Mutations in a minibinder designed against Cohaesibacter ATP synthase subunit delta

The target was ATP synthase subunit delta from Cohaesibacter, possibly a single domain of it.

Target sequence: MTDNNSEISGVAERYARALFDLSLEEKAIDATEADLGRIEAIMNESEDFMRLVKSPVFTSDEQLAAVSALLDKAKIEGIVGNFVRVVTSNRRLFSLPGIIKAFRKILSNHRGEQVAEVTSAQPLSNDELEALKASIKDALGKDIAIDAKVDPELLGGLVVKVGSQMIDSSVRTKLNSLKIALKEVG

Starting minibinder sequence: MSARERLERLLDRAEELLERRGSPGSGIEIYITLMEFAEVVEENPPEGFEEEAERMLEIFEAYRRR

Folding the sequences together gives this model.
């Protein structure tokens, strides 16, 4: 028997990644998360909706009509509304619960990559934090929250970790990063 | 359906989506189409897929422009 969850998981992951990438490009991740949460609440509260999602007796046209009516009633418009209609038209509505789970996993990983752990021998000033934040954004191409810590045992400089990546902050390396960031102030 | 036939179908869909750029849902459909294309190439790239891949990327970039 070769029926496997990886085929179902692959479809759910594909759709979730598409939704995430579009939402990121449109700067609408928070709105997308909120609308998916509303859909998930409806799924948890409505046996009729879950029957629509899971039952093989409905045609794609019947599912689309019902889904559209629900989306209109809930006023779920824009990216998520369009997304659920596309999922339904592609005969993937039964995967919607898996798609939502996959989206949340992708979003959680993305948010974990939005934090830089910075360790310094002495507290960083606000100006130093903003300069560091700008330098990291320039180097990595994304906004980064800083979780600053002080370790008096450091011999000098600072250690920056973003996700699993550690950036050595030797004096020469730090000066080069700041020079690059300052050139972009043009 | 063979990997080549899948890539060709996905290209046809992408070209249709480019022609209907701006219609409701086309923005998410082009992303789904590209992701499906990439999955086919990752799992079982058919001989000569590079030409289709270049065309798919051209369509995707044309869709996203503006």
């Amino acid at each position: 028997m070769t029926d496997n969850n990886s085929e179902i998981s692959g479809v759910a992951e594909r759709y979730a990644r598409a939704l995430f990438d579009l939402s990121l490009e449109e700067k609408a991740i928070d709105a997308t998360e909120a609308d998916l949460g509303r859909i998930e609440a409806i799924m948890n509260e409505s046996e009729d909706f879950m029957r629509l999602v899971k039952s093989p007796v409905f045609t794609s046209d019947e599912q689309l009509a019902a889904v559209s009516a629900l989306l209109d009633k809930a006023k779920i418009e824009g990216i998520v509304g369009n997304f659920v209609r596309v999922v339904t038209s592609n005969r993937r509505l039964f995967s919607l619960p898996g798609i939502i789970k996959a989206f949340r996993k992708i979003l959680s990983n993305h948010r974990g990559e939005q934090v830089a752990e910075v360790t310094s021998a002495q507290p960083l000033s606000n100006d130093e934090l903003e300069a560091l934040k700008a330098s990291i954004k320039d180097a990595l191409g994304k906004d980064i929250a800083i979780d600053a810590k002080v370790d008096p045992e450091l011999l000098g400089g600072l250690v920056v970790k973003v996700g699993s990546q550690m950036i050595d902050s030797s004096v020469r390396t730090k000066l080069n990063s700041l020079k690059i960031a300052l050139k972009e102030v043009g | 359906m063979s990997a080549r036939e899948r890539l060709e179908r996905l290209l046809d869909r992408a070209e249709e989506l480019l022609e209907r750029r701006g219609s409701p849902g086309s923005g998410i459909e082009i992303y789904i189409t590209l992701m499906e294309f990439a999955e086919v190439v990752e799992e079982n790239p058919p001989e000569g897929f590079e030409e289709e891949a270049e065309r798919m990327l051209e369509i995707f970039e044309a869709y996203r422009r503006r």

All structures and binding outcomes described here were computed, not measured.

The first variant put leucine in place of the binder's loop residue Gly25, and was expected to hurt binding. Neither it nor the starting design had a reliable pose, so contacts could not explain the result. The starting design remained the template, the best design so far.

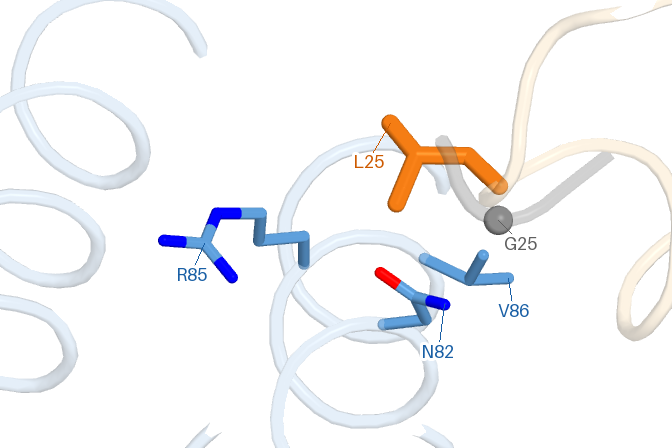
Leucine (orange) replaces Gly25 (gray, old binder superposed), shown with target Asn82, Arg85 and Val86 (blue). The close-ups each come from a single predicted structure, whose polar contacts are dashed; the description keeps to bonds found in a majority of the models.

Leucine in place of Pro24, in the same binder loop, was also predicted to hurt. The pose stayed uncertain, offering no explanation, and proline was kept.

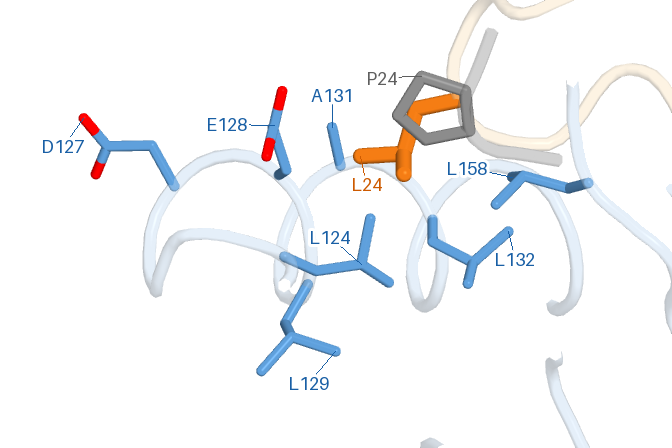
Leucine replaces Pro24 (old binder superposed), shown with target residues including Leu124, Glu128 and Leu132.

With tryptophan in place of Tyr31, in the binder's second helix, little change was expected. Exchanging one aromatic side chain for another still gave no dependable pose, and the template stood.

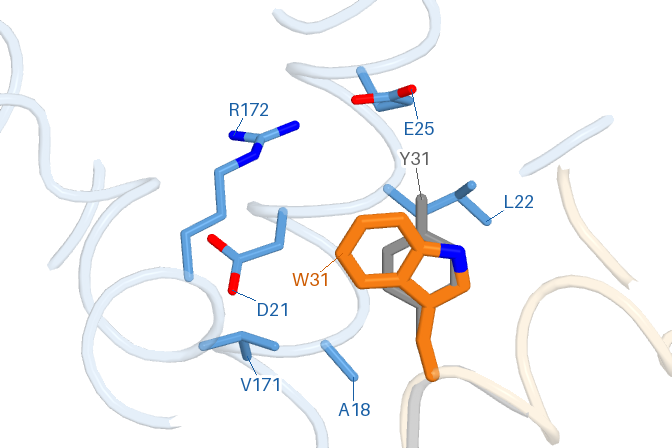
Tryptophan replaces Tyr31 (old binder superposed), shown with target Ala18, Asp21, Leu22 and Glu25.

Arginine in place of Tyr31 was expected to help greatly. A confident pose emerged, with Arg31 lying against target Ala18, Asp21, Leu22 and Val171 and forming salt bridges to Asp21 and Glu25. Arginine has a hydrocarbon stem and a positive tip, so it probably suited this patch of adjoining nonpolar and acidic residues in a way that tyrosine and tryptophan could not. This variant became the template.

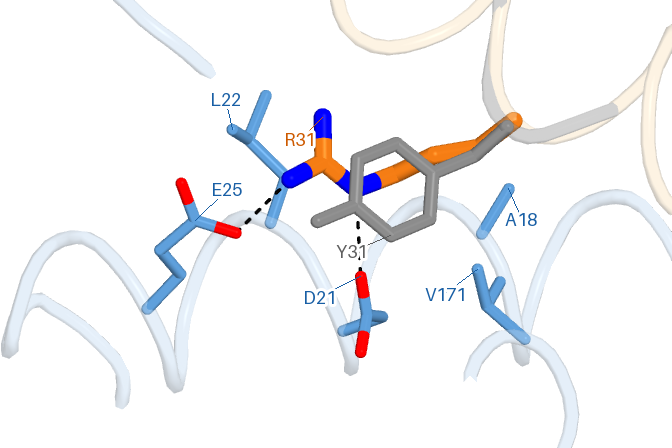
Arginine replaces Tyr31 (old binder superposed), shown with target Ala18, Asp21, Leu22 and Glu25.

Leucine in place of Gly25, tried again on the new template, was predicted to hurt badly. The glycine had only grazed target Asn82 and Val86, yet with leucine the pose became unreliable. The loop may have needed glycine's backbone freedom, which would also fit the earlier result at this position. Glycine stayed.

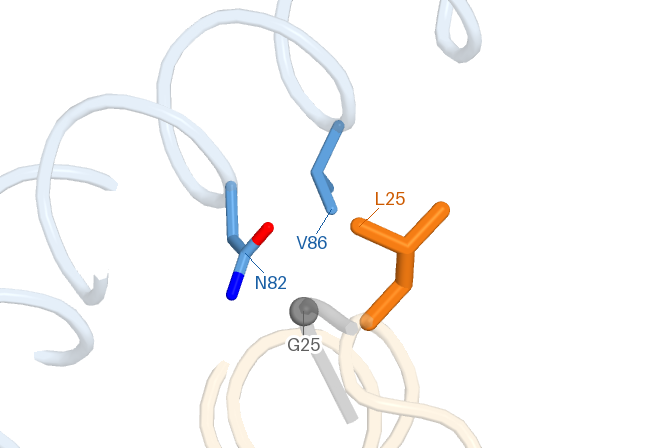
Leucine replaces Gly25, shown with target Asn82 and Val86.

Phenylalanine in place of Glu39, in the binder's second helix, made little predicted difference. A salt bridge to target Arg14 gave way to packing against the same residue. Aromatic rings can lie favorably against arginine, so one interaction may have offset the other. The mutation was not adopted.

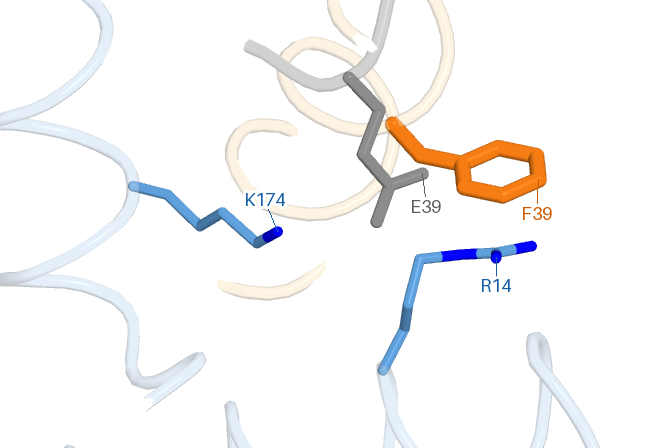
Phenylalanine replaces Glu39, shown with target Arg14 and Lys174.

Arginine in place of Glu29, on the same helix, was likewise expected to be about neutral. Both side chains rested on target Val86 and hydrogen-bonded to Asn90, and arginine added a hydrogen bond to Ser89. The tolerance of a charge reversal suggested that a long, polar side chain mattered more than the sign of its charge. The template kept glutamate.

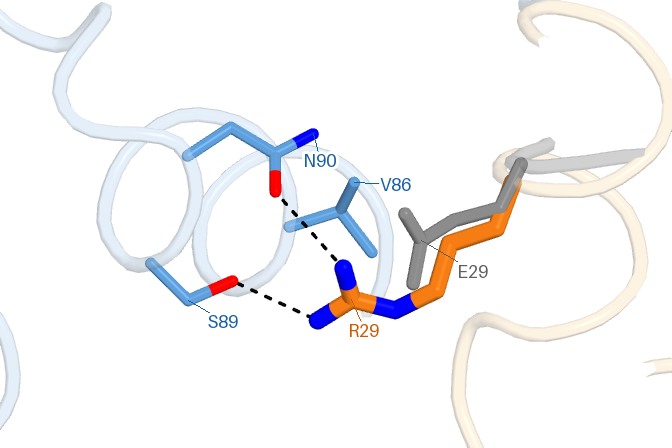
Arginine replaces Glu29, shown with target Val86, Ser89 and Asn90.

The next variant had glutamine in place of Met35, in the second helix, and was expected to help. Methionine had packed against target Arg14, Val171 and Lys174. The binder shifted, and glutamine instead lay against Arg17 and hydrogen-bonded to Asp21. An amide can donate a hydrogen bond that methionine cannot, which plausibly suited this charged surface, although the new pose may also have contributed. Gln35 joined Arg31 in the template.

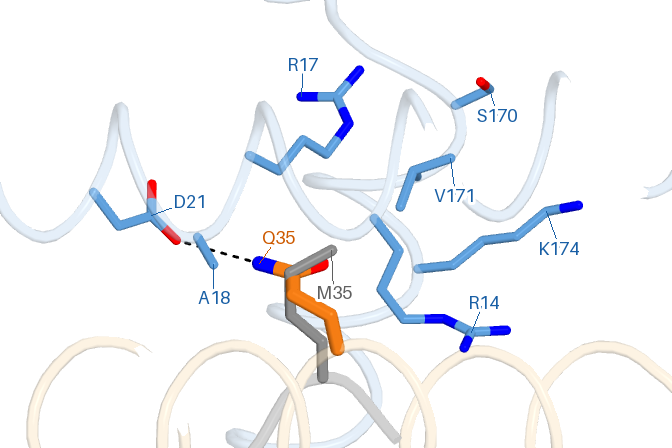
Glutamine replaces Met35, shown with target Arg14, Arg17, Asp21, Val171 and Lys174.

Alanine in place of Glu36, the next residue along the binder, was predicted to hurt. Glutamate had both packed against target Arg14 and formed a salt bridge with it. Alanine kept only the packing, and the pose moved. The lost charge pair was the likely cost, and the mutation was dropped.

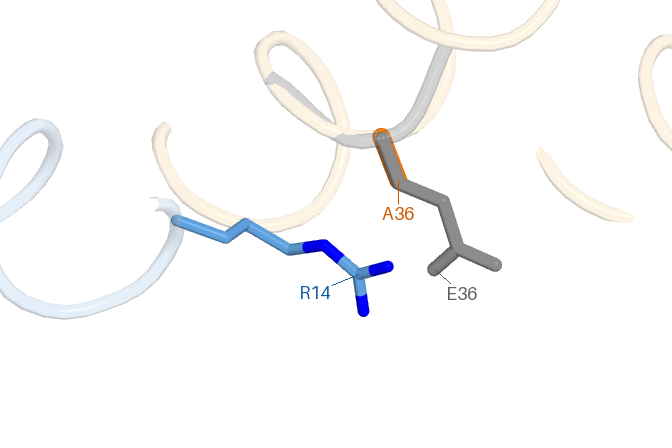
Alanine replaces Glu36, shown with target Arg14.

Phenylalanine in place of Arg31 was expected to hurt severely. The ring still covered target Ala18, Asp21 and Leu22, but the salt bridge to Glu25 was gone, and binder Ile28 lost contact with target Leu19. Together with the tyrosine and tryptophan results, this suggested that bulk was not enough at position 31 without a positive charge. Arginine was retained.

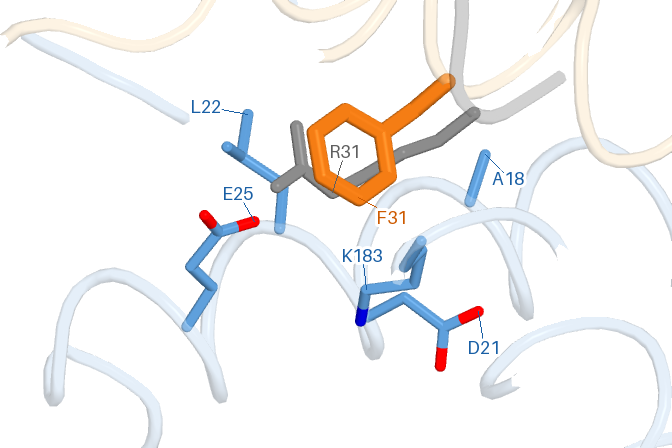
Phenylalanine replaces Arg31, shown with target Ala18, Asp21, Leu22 and Glu25.

For serine in place of Glu36, the prediction was that it would hurt a great deal. Serine hydrogen-bonded to target Arg14, but the salt bridge disappeared and the binder moved. Its Arg31 no longer packed against target Asp21, nor its Ile32 against Arg14. As with alanine, a short, neutral side chain seemed unable to hold the helix in position, even with a hydrogen bond. Glutamate stayed.

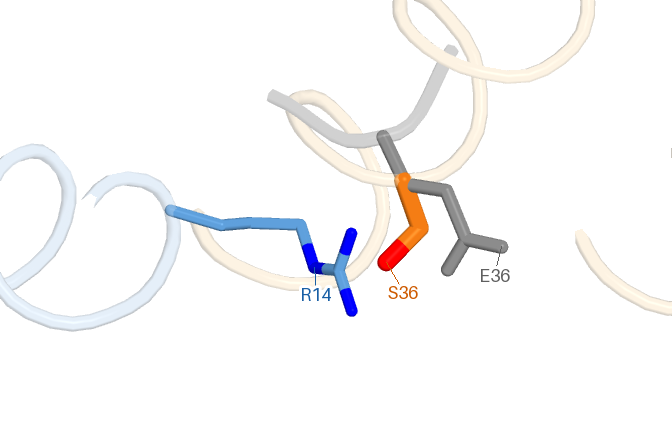
Serine replaces Glu36, shown with target Arg14.

Leucine in place of Glu29 was expected to hurt considerably. It sat against target Val86 just as glutamate did in this template, but the pose shifted and binder Ile32 came away from target Ala18. The local contact did not explain the loss. Since arginine had been tolerated in the previous template, the position may have preferred a flexible side chain with a polar end. Leucine was discarded.

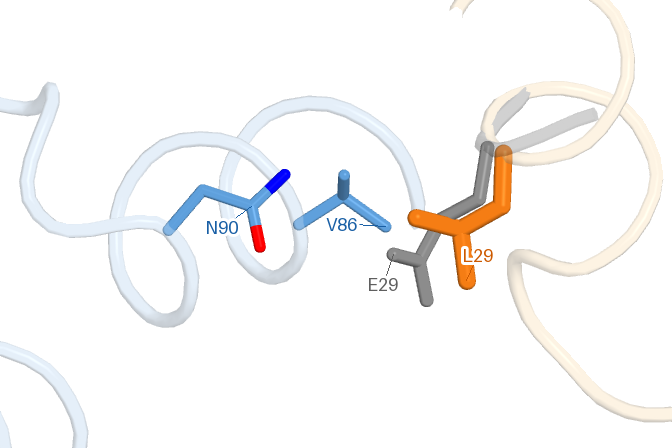
Leucine replaces Glu29, shown with target Val86 and Asn90.

Tyrosine in place of Arg64, in the binder's third helix, was predicted to hurt sharply. Arginine had formed a salt bridge with target Glu25, which tyrosine only brushed. Binder Ile28 gained contact with target Asn82 but lost Leu19 and Val86, and Ile32 lost Ala18. This second positive charge at Glu25 apparently helped keep the nonpolar contacts seated, and the template was unchanged.

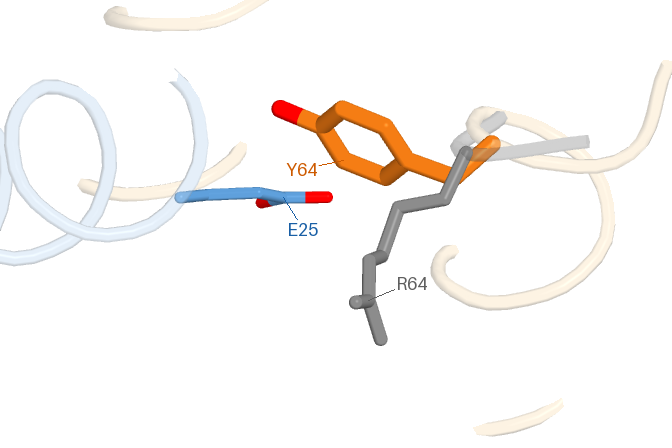
Tyrosine replaces Arg64, shown with target Glu25.

With proline in place of Glu42, in the second helix, the mutation was expected to hurt heavily. Glutamate had packed against target Lys174 and formed a salt bridge with it. Proline made no lasting contact, and binder Ile32 again lost target Ala18. Proline also lacks the backbone hydrogen that helices use for bonding, so helix distortion and the lost charge could not be told apart as causes. Glutamate was kept.

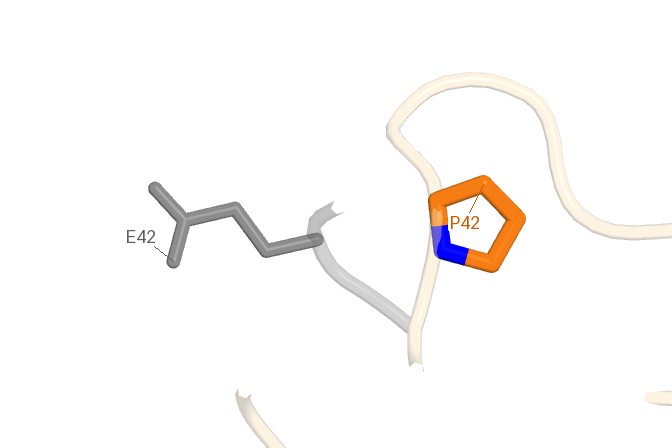
Proline replaces Glu42 (old binder superposed), with no target residue near enough to draw.

Tryptophan in place of Gly27, early in the binder's second helix, was predicted to hurt markedly. Glycine had made only glancing contact with target Leu22, and with tryptophan no trustworthy pose remained. The large ring probably did not fit between the two proteins, and it was not carried forward.

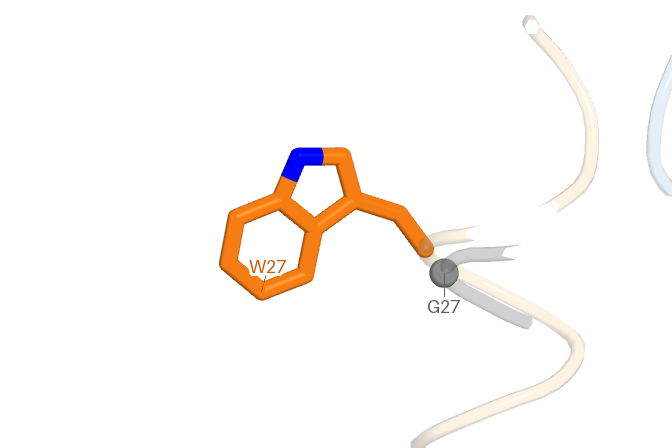
Tryptophan replaces Gly27, with no target residue near enough to draw.

Isoleucine in place of Gly27 was expected to hurt as well, though less. It packed against target Leu22, but neighboring binder Ile28 lost target Leu19 and picked up Asn82. The branched side chain may have made its own contact at its neighbor's expense. The template stood.

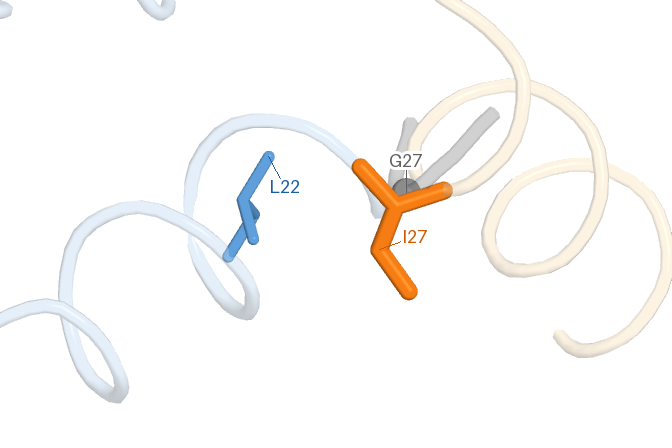
Isoleucine replaces Gly27, shown with target Leu22.

Alanine in place of Gly27 was expected to help. Its methyl group turned glycine's faint touch on target Leu22 into packing, without the changes at binder Ile28 seen with isoleucine. The space seemed to have room for only a small side chain, and alanine also favors helices more than glycine does. This variant became the template.

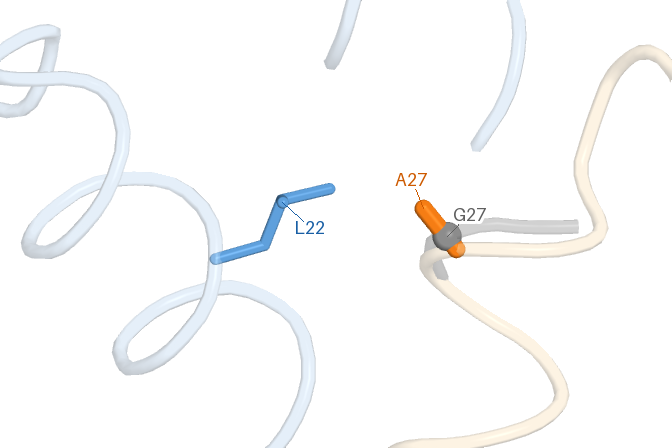
Alanine replaces Gly27, shown with target Leu22.

Leucine in place of Glu52, in the binder's third helix, was expected neither to help nor to hurt appreciably. Neither side chain made a persistent contact with the target, which probably explained the indifference. The mutation was not kept.

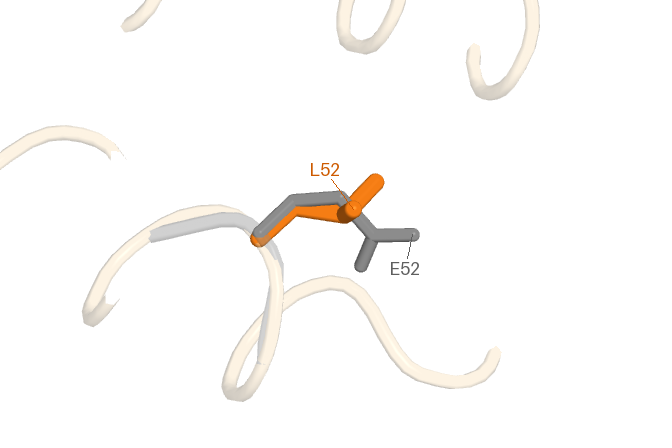
Leucine replaces Glu52 (old binder superposed), with no target residue near enough to draw.

The best design overall carried alanine in place of Gly27, arginine in place of Tyr31 and glutamine in place of Met35. It had a confidently modelled interface and was predicted to bind far better than the starting design.

Final minibinder sequence: MSARERLERLLDRAEELLERRGSPGSAIEIRITLQEFAEVVEENPPEGFEEEAERMLEIFEAYRRR

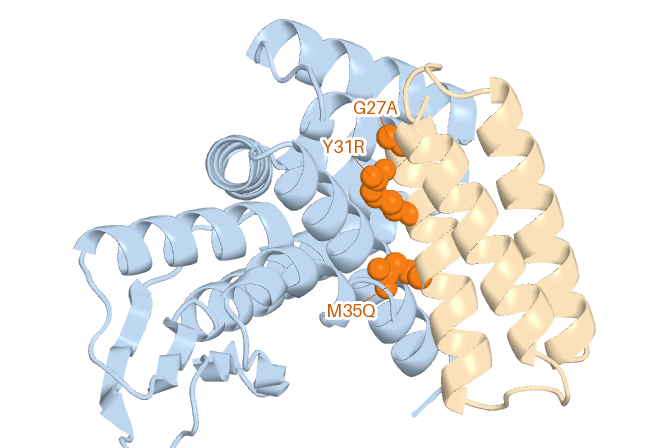
The final complex shows the target in pale blue, the binder in pale orange and the mutated side chains as orange spheres.

The predictions favored a binder whose second helix carried most of the interface, with a nonpolar center flanked by matched charges. In that center, binder Ile28 packed against target Leu19, Leu22, Phe83 and Val86, and Ile32 against Arg14, Tyr15 and Ala18. Neither isoleucine was mutated, but their contacts often slipped in poorer variants. Beside them, position 27 did best with alanine against target Leu22.

On the target's acidic side, the models favored arginine at binder positions 31 and 64, both paired with Glu25, and glutamine at 35, hydrogen-bonded to Asp21. Target Arg14 was best met by glutamate at 36, while position 39 accepted glutamate or phenylalanine. Binder Arg6 also lay near Arg14, a possible repulsion that went untested. Position 29 suited a long, polar side chain reaching across target Val86 toward Asn90.

The predictions argued against aromatic residues at binder positions 31 and 64, short neutral ones at 36, bulky ones at 27, proline at 42, and leucine at 29 or at loop positions 24 and 25.